Substitutions in an antibody against a Pcc1-like subunit of the KEOPS complex

The antibody Fv covers a largely helical surface of the Pcc1-like KEOPS subunit from Acidianus, where exposed leucines lie near acidic side chains and a loop. Structures and outcomes here are all computed, with every statement about binding resting on a prediction and none on measurement.

Target sequence: MKANIKIVADSYYAKEIVESMKIDNVDIPKGMDIKMSYTKNQIIVELSIEVTSSKSILTLRNTADEILEQITLLNNLLQKKDR

Starting antibody: VH: QVQLQQSGPGLVKPSGTLSLTCAVSGASIINVPNLSWVRQSPGRGLEWIGGIYIKGITYYSPSLKSRVTMSVDQPKNQFSLHLTSVTAADTAVYYCARRQLSNLYWGQGTLVTVSS VL: DIQLTQSPSSLSVSVGDRVTITCRASQARSTFLAWYQQKPGKAPKLLLYAASVLKSGVPSRFSGSGSGTDFTLTISSLQPEDFATYYCQHYYYEYFFGGGTKVEIK

This is the structural model for those sequences.
Amino acid sequence: MKANIKIVADSYYAKEIVESMKIDNVDIPKGMDIKMSYTKNQIIVELSIEVTSSKSILTLRNTADEILEQITLLNNLLQKKDR
Amino acid sequence: QVQLQQSGPGLVKPSGTLSLTCAVSGASIINVPNLSWVRQSPGRGLEWIGGIYIKGITYYSPSLKSRVTMSVDQPKNQFSLHLTSVTAADTAVYYCARRQLSNLYWGQGTLVTVSS
Amino acid sequence: DIQLTQSPSSLSVSVGDRVTITCRASQARSTFLAWYQQKPGKAPKLLLYAASVLKSGVPSRFSGSGSGTDFTLTISSLQPEDFATYYCQHYYYEYFFGGGTKVEIK
């Protein structure tokens, strides 16, 4: 059984943020899959995890929260630089 | 396999400049969210010095920012630390780090001693 | 600035003991807290991030919990390779580290 989260975040810097956050040789939690993509103005992150216990749901939630906060951090840094 | 290899002198004279370089193999440093330097001393433990973020945006520890600069050499896949006007209080083991989400890689550490 | 206070600063324990280390933030924190293990002469090794998420390859005897200001690292049954110093870290714009907890053989 899988649980899923999809994040859609608006950003003028969608390409730059996704390219910087893309996972190379990723050490992701066991049973989890993370896919990142972008459109012109949107960042799209799709997370899924194989549910084997209540810890699986907490792992999914906390990983999604961390990704969203990283997106927010990078977007804020880029906005400040452009002002 | 990602590896970070540090280089730079281990002895620096007071009032001089501490300069260290971190060479990264197995992964690119272009456009990563965080390239950073951390130091560790017996009296202060682990201390973050600063980081290079996306598009070369730098953010330095408030206590050090007047003396620190960091830079990237893209062709060599390296990033560097410069800390000016050093004193004995800057004696520490210096580590570079590359972070992308939960992927965190550290250099081997370089003991830098500030001594006459 | 956020201060992270670890307690205890050191522990003298035996193999098989349950070990509990706490980290208290001076201001309410979300789950952006990591735990590191460090052995002499080596760089710190990431054990947990996001308060409770085990990094791949870390033994299941390690667990983390907490939110807000109070966070805990637990080793359910200490093994000989677990004698080390442990650090908590808050990570966002600026990084803040706890003072460390040295876990020593009794």

Residues are numbered sequentially along each chain. The heavy-chain CDR-H2 rests on target Leu73, Leu74, Leu77 and Leu78, while CDR-H3 follows the target from Ser20 to Asp27. The light chain lies along the target helix bearing Asn62, Glu66 and Glu69. Each mutant is made from the running best, initially this antibody, and compared with it.

The first mutant has asparagine in place of heavy-chain Gln100, phenylalanine in place of light-chain Ser52 and tryptophan in place of light-chain Tyr92. Predicted binding is essentially unchanged, so it is set aside. In a shifted pose, the shorter Asn100 loses hydrogen bonds to the target backbone at Ser20 and Lys22. Phe52 trades a hydrogen bond to target Asn62 for packing around Leu58, and the ring at 92 moves from target Leu73 to Glu69. Gains and losses may cancel.

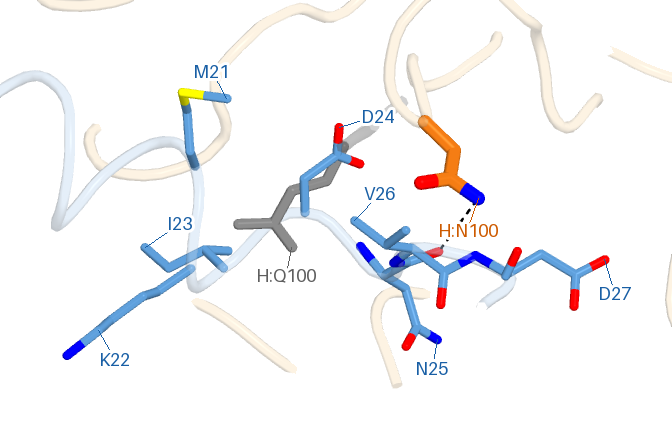
Asparagine replaces heavy-chain Gln100 beside target Met21 to Asp27, with the old side chain gray, the new one orange and target residues blue. Throughout, dashed lines are the polar contacts of just the one model drawn; a bond that most other predictions lack is treated as absent in the text.

Leucine in place of both light-chain Tyr49 and Tyr93 is likewise expected to make little difference, and is not kept. Framework position 49 stops packing on target Glu66, while Leu93 in CDR-L3 retains target Leu73 but not Leu77. Neither ring appears essential in this setting.

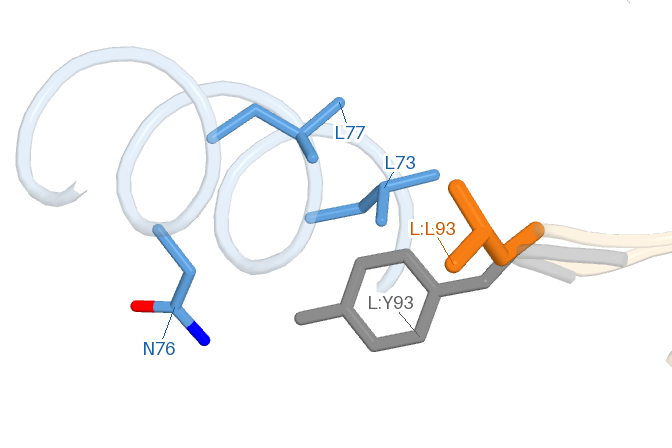
Leucine replaces light-chain Tyr93 near target Leu73, Asn76 and Leu77.

Arginine in place of light-chain Ala50, with glutamate in place of light-chain Tyr91, is predicted to impair binding. Arg50 makes a salt bridge with target Glu69, but the pose shifts and the alanine's contacts with target Asn62 disappear. Glu91 gives up the tyrosine's packing on target Glu66, plausibly because like charges repel.

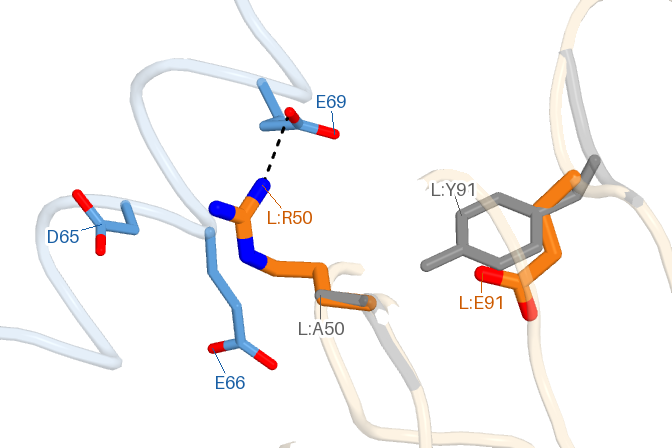
Light-chain Arg50 and Glu91 appear near target Asp65, Glu66 and Glu69, with the old binder laid onto the new pose.

Valine in place of heavy-chain Ile54 and asparagine in place of heavy-chain Ile57 are together expected to hurt. The isoleucines cover target Leu74, Leu77 and Leu78 between them, and the mutant cannot be placed reliably on the target. A smaller side chain and a polar one probably cover this greasy patch poorly.

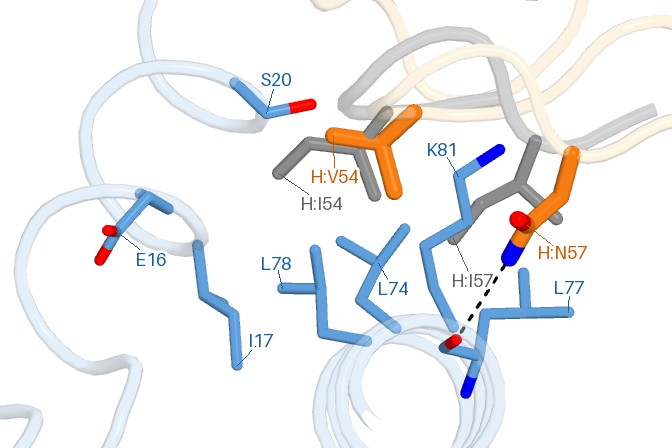
Valine and asparagine replace heavy-chain Ile54 and Ile57 near target Leu74, Leu77 and Leu78.

With asparagine in place of both heavy-chain Ser102 and light-chain Tyr91, predicted stability stays about level. The serine's hydrogen bond to the backbone of target Asp27 is lost, and Asn91 leaves target Glu66. However, Asn102 now packs on that glutamate and heavy-chain Tyr105 bonds to target Asp27, perhaps compensating. The starting antibody remains the running best.

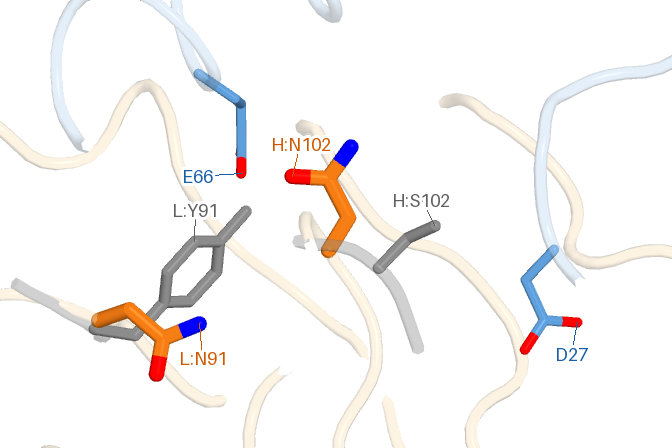
Asparagines replace heavy-chain Ser102 and light-chain Tyr91 near target Asp27 and Glu66.

The next mutant changes only the heavy chain, with histidine in place of Val32, asparagine in place of Ile54 and isoleucine in place of Leu101. It is predicted to destabilize the complex greatly, and no dependable pose emerges. Val32 only grazes target Ser20, but Ile54 covers target leucines and Leu101 packs on target Met21 and Ile23. Polarity at 54 or altered branching at 101 could be responsible.

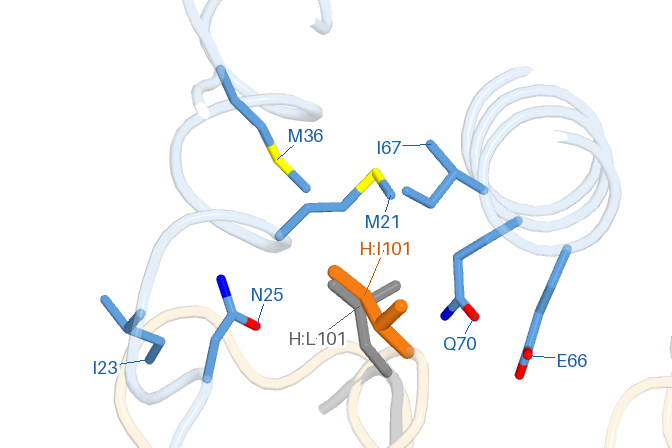
Isoleucine replaces heavy-chain Leu101 near target Met21, Ile23 and Ile67.

Phenylalanine in place of heavy-chain Tyr53, with proline in place of light-chain Lys55, is predicted to improve binding. Phe53 keeps target Leu77 but releases Leu73, and Pro55 packs on target Asp27 where lysine formed a salt bridge. Nearby, light-chain Tyr49 gains target Pro29 and light-chain Ser56 bonds to the backbone of target Ile28, while heavy-chain Ser102 bonds to target Glu66. A closer fit to the target loop may outweigh the lost charge pair. This mutant becomes the running best.

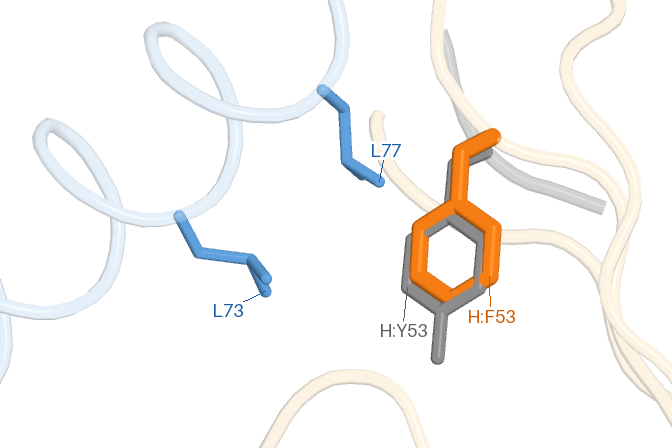
Phenylalanine replaces heavy-chain Tyr53 beside target Leu73 and Leu77.

Returning tyrosine in place of heavy-chain Phe53, with histidine in place of heavy-chain Gln100, has no clear predicted effect, and the pair is dropped. Tyr53 regains target Leu73, and the backbone hydrogen bond made by position 100 moves from target Lys22 to Asp24. Either ring seems acceptable at 53.

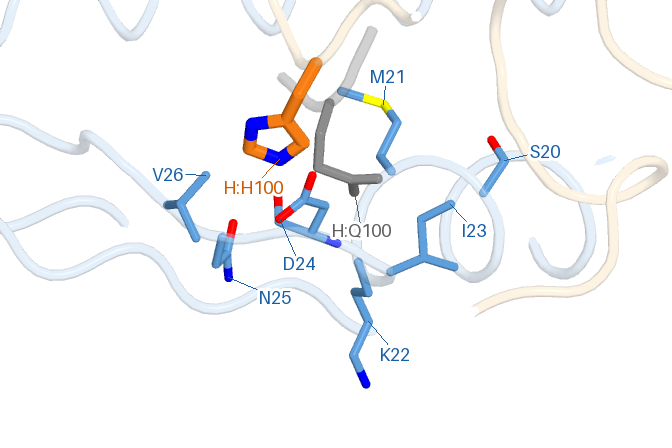
Histidine replaces heavy-chain Gln100 along target Ser20 to Val26.

Tyrosine in place of both heavy-chain Pro33 and light-chain Pro55 is expected to hurt. Tyr33 in CDR-H1 extends beyond target Ser20 to Met21, Gln70 and Leu74, and Tyr55 adds a hydrogen bond to target Asp27. Yet hydrogen bonds to target Lys22, Ile28 and Glu66 vanish elsewhere, suggesting that the bulky rings displace their neighbors.

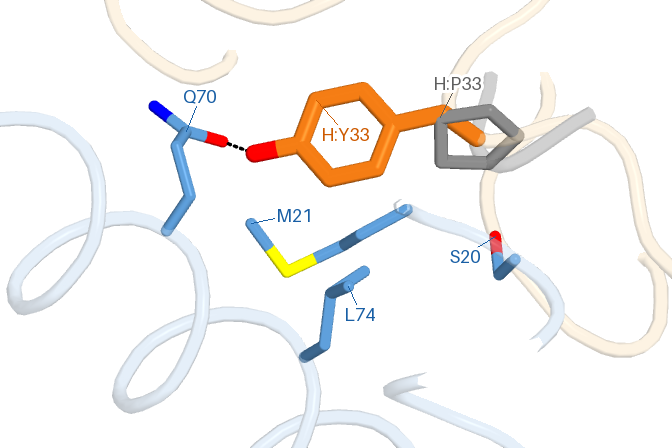
Tyrosine replaces heavy-chain Pro33 among target Ser20, Met21, Gln70 and Leu74.

A mutant with lysine in place of heavy-chain Arg99, glutamine in place of light-chain Pro55 and proline in place of light-chain Tyr91 is predicted to destabilize the complex. Target Glu66 loses both its salt bridge to the arginine and its hydrogen bond to the tyrosine, and Gln55 leaves target Asp27. Lysine keeps the charge but may lack the reach and geometry of arginine.

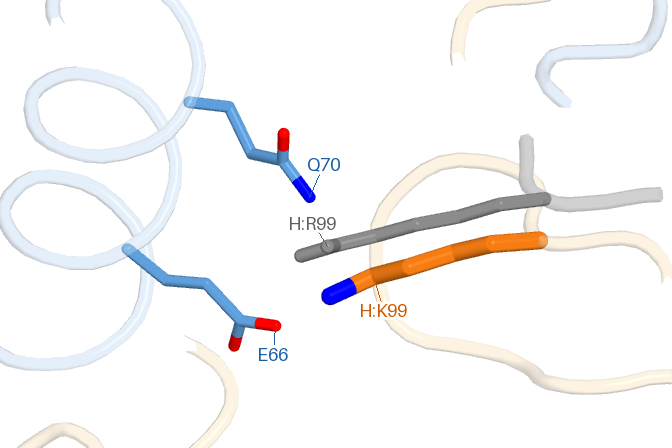
Lysine replaces heavy-chain Arg99 near target Glu66 and Gln70.

Glutamine in place of heavy-chain Leu101, with tyrosine in place of light-chain Val53, is predicted to impair binding severely. In the running best, the leucine packs on target Ile23 and Ile67 and the valine on target Pro29 and Thr59; the mutant has no trustworthy pose. An amide among hydrophobic residues, or a large ring in a small space, could explain this.

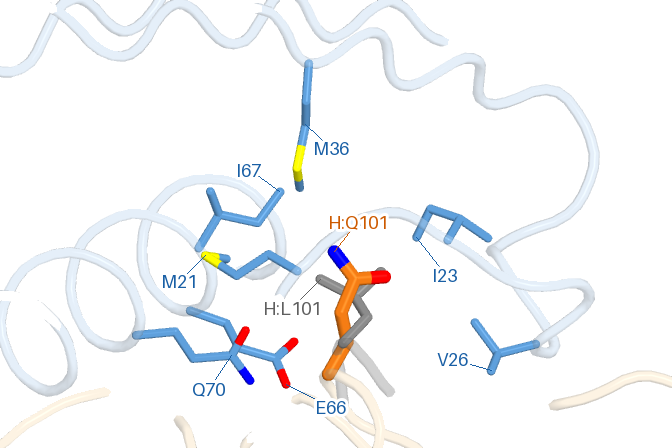
Glutamine replaces heavy-chain Leu101 near target Ile23, Glu66 and Ile67.

In the heavy chain, valine in place of Pro33, proline in place of Ile54 and histidine in place of Arg98 are expected to hurt. Val33 still meets only target Ser20, and His98 brushes target Ile23 where arginine had no lasting contact. Pro54 keeps target Leu74 and Leu78 but loses Glu16. These modest changes do not clearly explain the result.

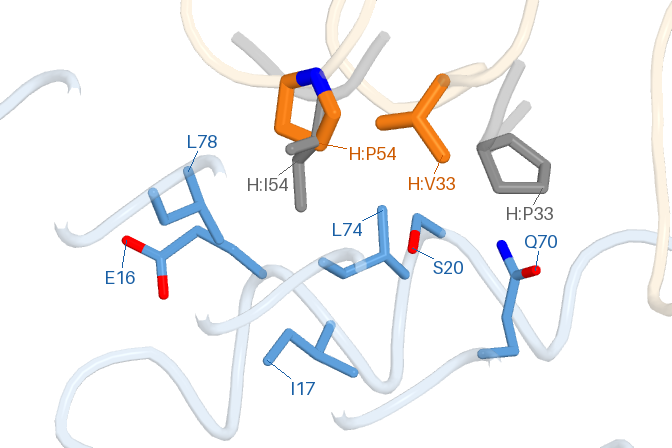
Valine and proline replace heavy-chain Pro33 and Ile54 near target Glu16, Ser20, Leu74 and Leu78.

Predicted binding is also impaired by arginine in place of heavy-chain Asn31 and proline in place of light-chain Tyr49. Position 31 stays marginal, near target Glu19 and Ser20. Pro49 loses the tyrosine's packing on target Pro29 and hydrogen bond to target Thr63, and the pose shifts. Proline may also distort the framework.

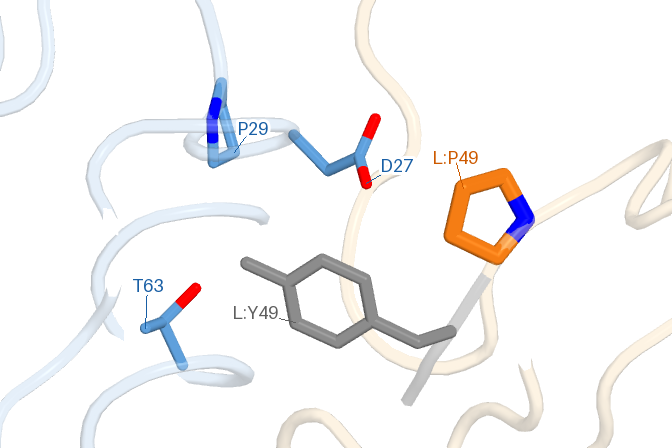
Proline replaces light-chain Tyr49 near target Asp27, Pro29 and Thr63.

Asparagine in place of light-chain Tyr49 and aspartate in place of light-chain Tyr93 are predicted to destabilize the complex. Asn49 reaches neither target Pro29 nor Thr63, Asp93 leaves target Leu73, and light-chain Ala50 loses target Asn62. Since leucines were tolerated at both positions earlier, hydrophobic bulk may matter more than the rings themselves.

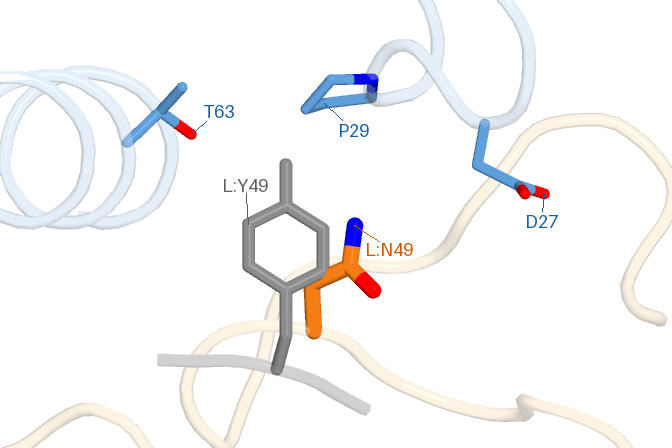
Asparagine replaces light-chain Tyr49 near target Asp27, Pro29 and Thr63.

Arginine in place of heavy-chain Tyr105, valine in place of light-chain Thr31 and serine in place of light-chain Phe32 are expected to help. Arg105 turns a glancing contact with target Asp27 into a salt bridge. In CDR-L1, Val31 packs on target Asn62, which threonine only skimmed, and Ser32 hydrogen-bonds to target Glu69, where phenylalanine merely packed. Polar partners plausibly suit these acids better than rings do. All three substitutions pass into the running best.

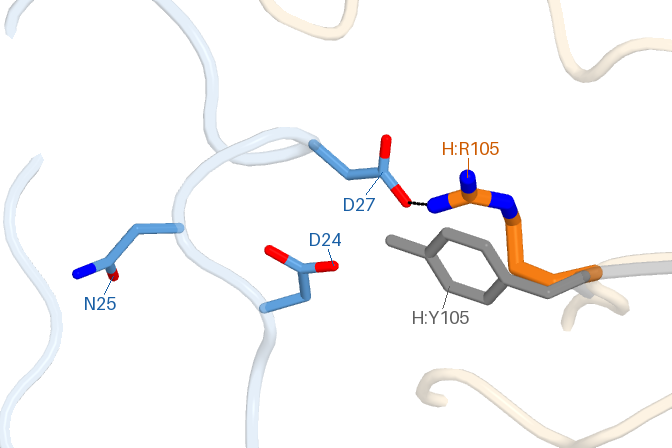
Arginine replaces heavy-chain Tyr105 near target Asp24, Asn25 and Asp27.

Isoleucine in place of heavy-chain Pro33, with leucine in place of heavy-chain Ile54, is predicted to stabilize the complex, and both are carried forward. Ile33 adds target Met21 and Leu74 to the contact with Ser20, while Leu54 preserves packing on target Ser20, Leu74 and Leu78. Heavy-chain Gln100 now bonds to target Gln70, and heavy-chain Ser102 moves from target Glu66 to the loop backbone, although the Arg105 salt bridge is lost. Isoleucine may fill space that valine cannot, without the bulk of tyrosine.

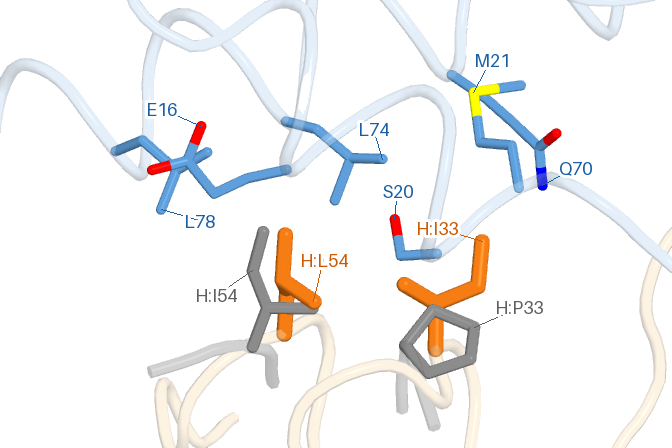
Isoleucine and leucine replace heavy-chain Pro33 and Ile54 near target Ser20, Met21, Leu74 and Leu78.

Arginine in place of heavy-chain Lys55, tyrosine in place of heavy-chain Arg105 and phenylalanine in place of light-chain Ser52 are expected to hurt badly. Arg55 adds salt bridges to target Glu16 and Asp82, Tyr105 bonds to target Asp27, and Phe52 swaps the hydrogen bond to target Asn62 for packing. Meanwhile, heavy-chain Arg99 and Leu101 lose target Glu66, and heavy-chain Gln100 loses target Gln70. Gains at the rim apparently cannot offset these central losses.

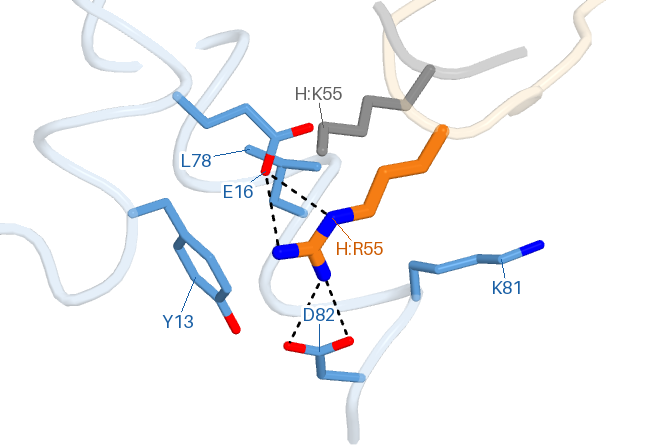
Arginine replaces heavy-chain Lys55 near target Tyr13, Glu16, Leu78 and Asp82.

The best design overall carries heavy-chain Ile33, Phe53, Leu54 and Arg105 with light-chain Val31, Ser32 and Pro55. Its interface is modelled with confidence, and it is predicted to bind far better than the starting antibody.

Final antibody: VH: QVQLQQSGPGLVKPSGTLSLTCAVSGASIINVINLSWVRQSPGRGLEWIGGIFLKGITYYSPSLKSRVTMSVDQPKNQFSLHLTSVTAADTAVYYCARRQLSNLRWGQGTLVTVSS VL: DIQLTQSPSSLSVSVGDRVTITCRASQARSVSLAWYQQKPGKAPKLLLYAASVLPSGVPSRFSGSGSGTDFTLTISSLQPEDFATYYCQHYYYEYFFGGGTKVEIK

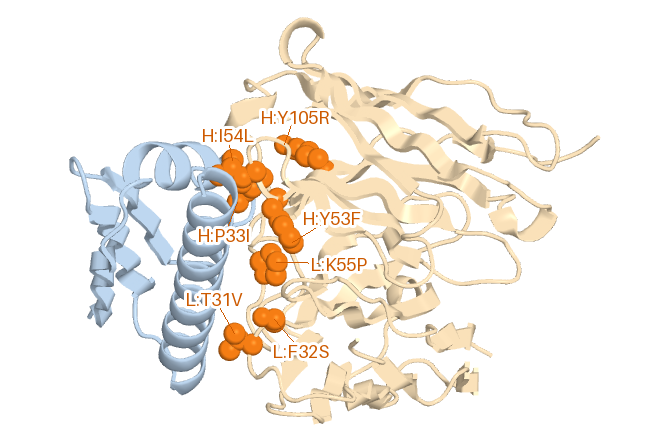
The final complex has the target in pale blue, the binder in pale orange and side chains that differ from the start as orange spheres.

Because every mutant combines substitutions, individual preferences are inferences. The predictions favor medium-sized aliphatic side chains at heavy-chain 33, 54 and 57 and a ring at heavy-chain 53, covering target Met21 and the leucine patch. They also favor heavy-chain Leu101 against target Ile23 and Ile67. The acidic helix is best met by heavy-chain Arg99 and light-chain Tyr91 at target Glu66, and light-chain Ser32 at target Glu69. Around target Asn62 and the loop, the favored light chain has compact residues at 31, 50, 53 and 55, with tyrosine at 49. The predictions argue against shrinking heavy-chain 54, making the hydrophobic anchors polar, placing acids at light-chain 91 or 93, and adding peripheral contacts at the expense of those CDR-H3 makes.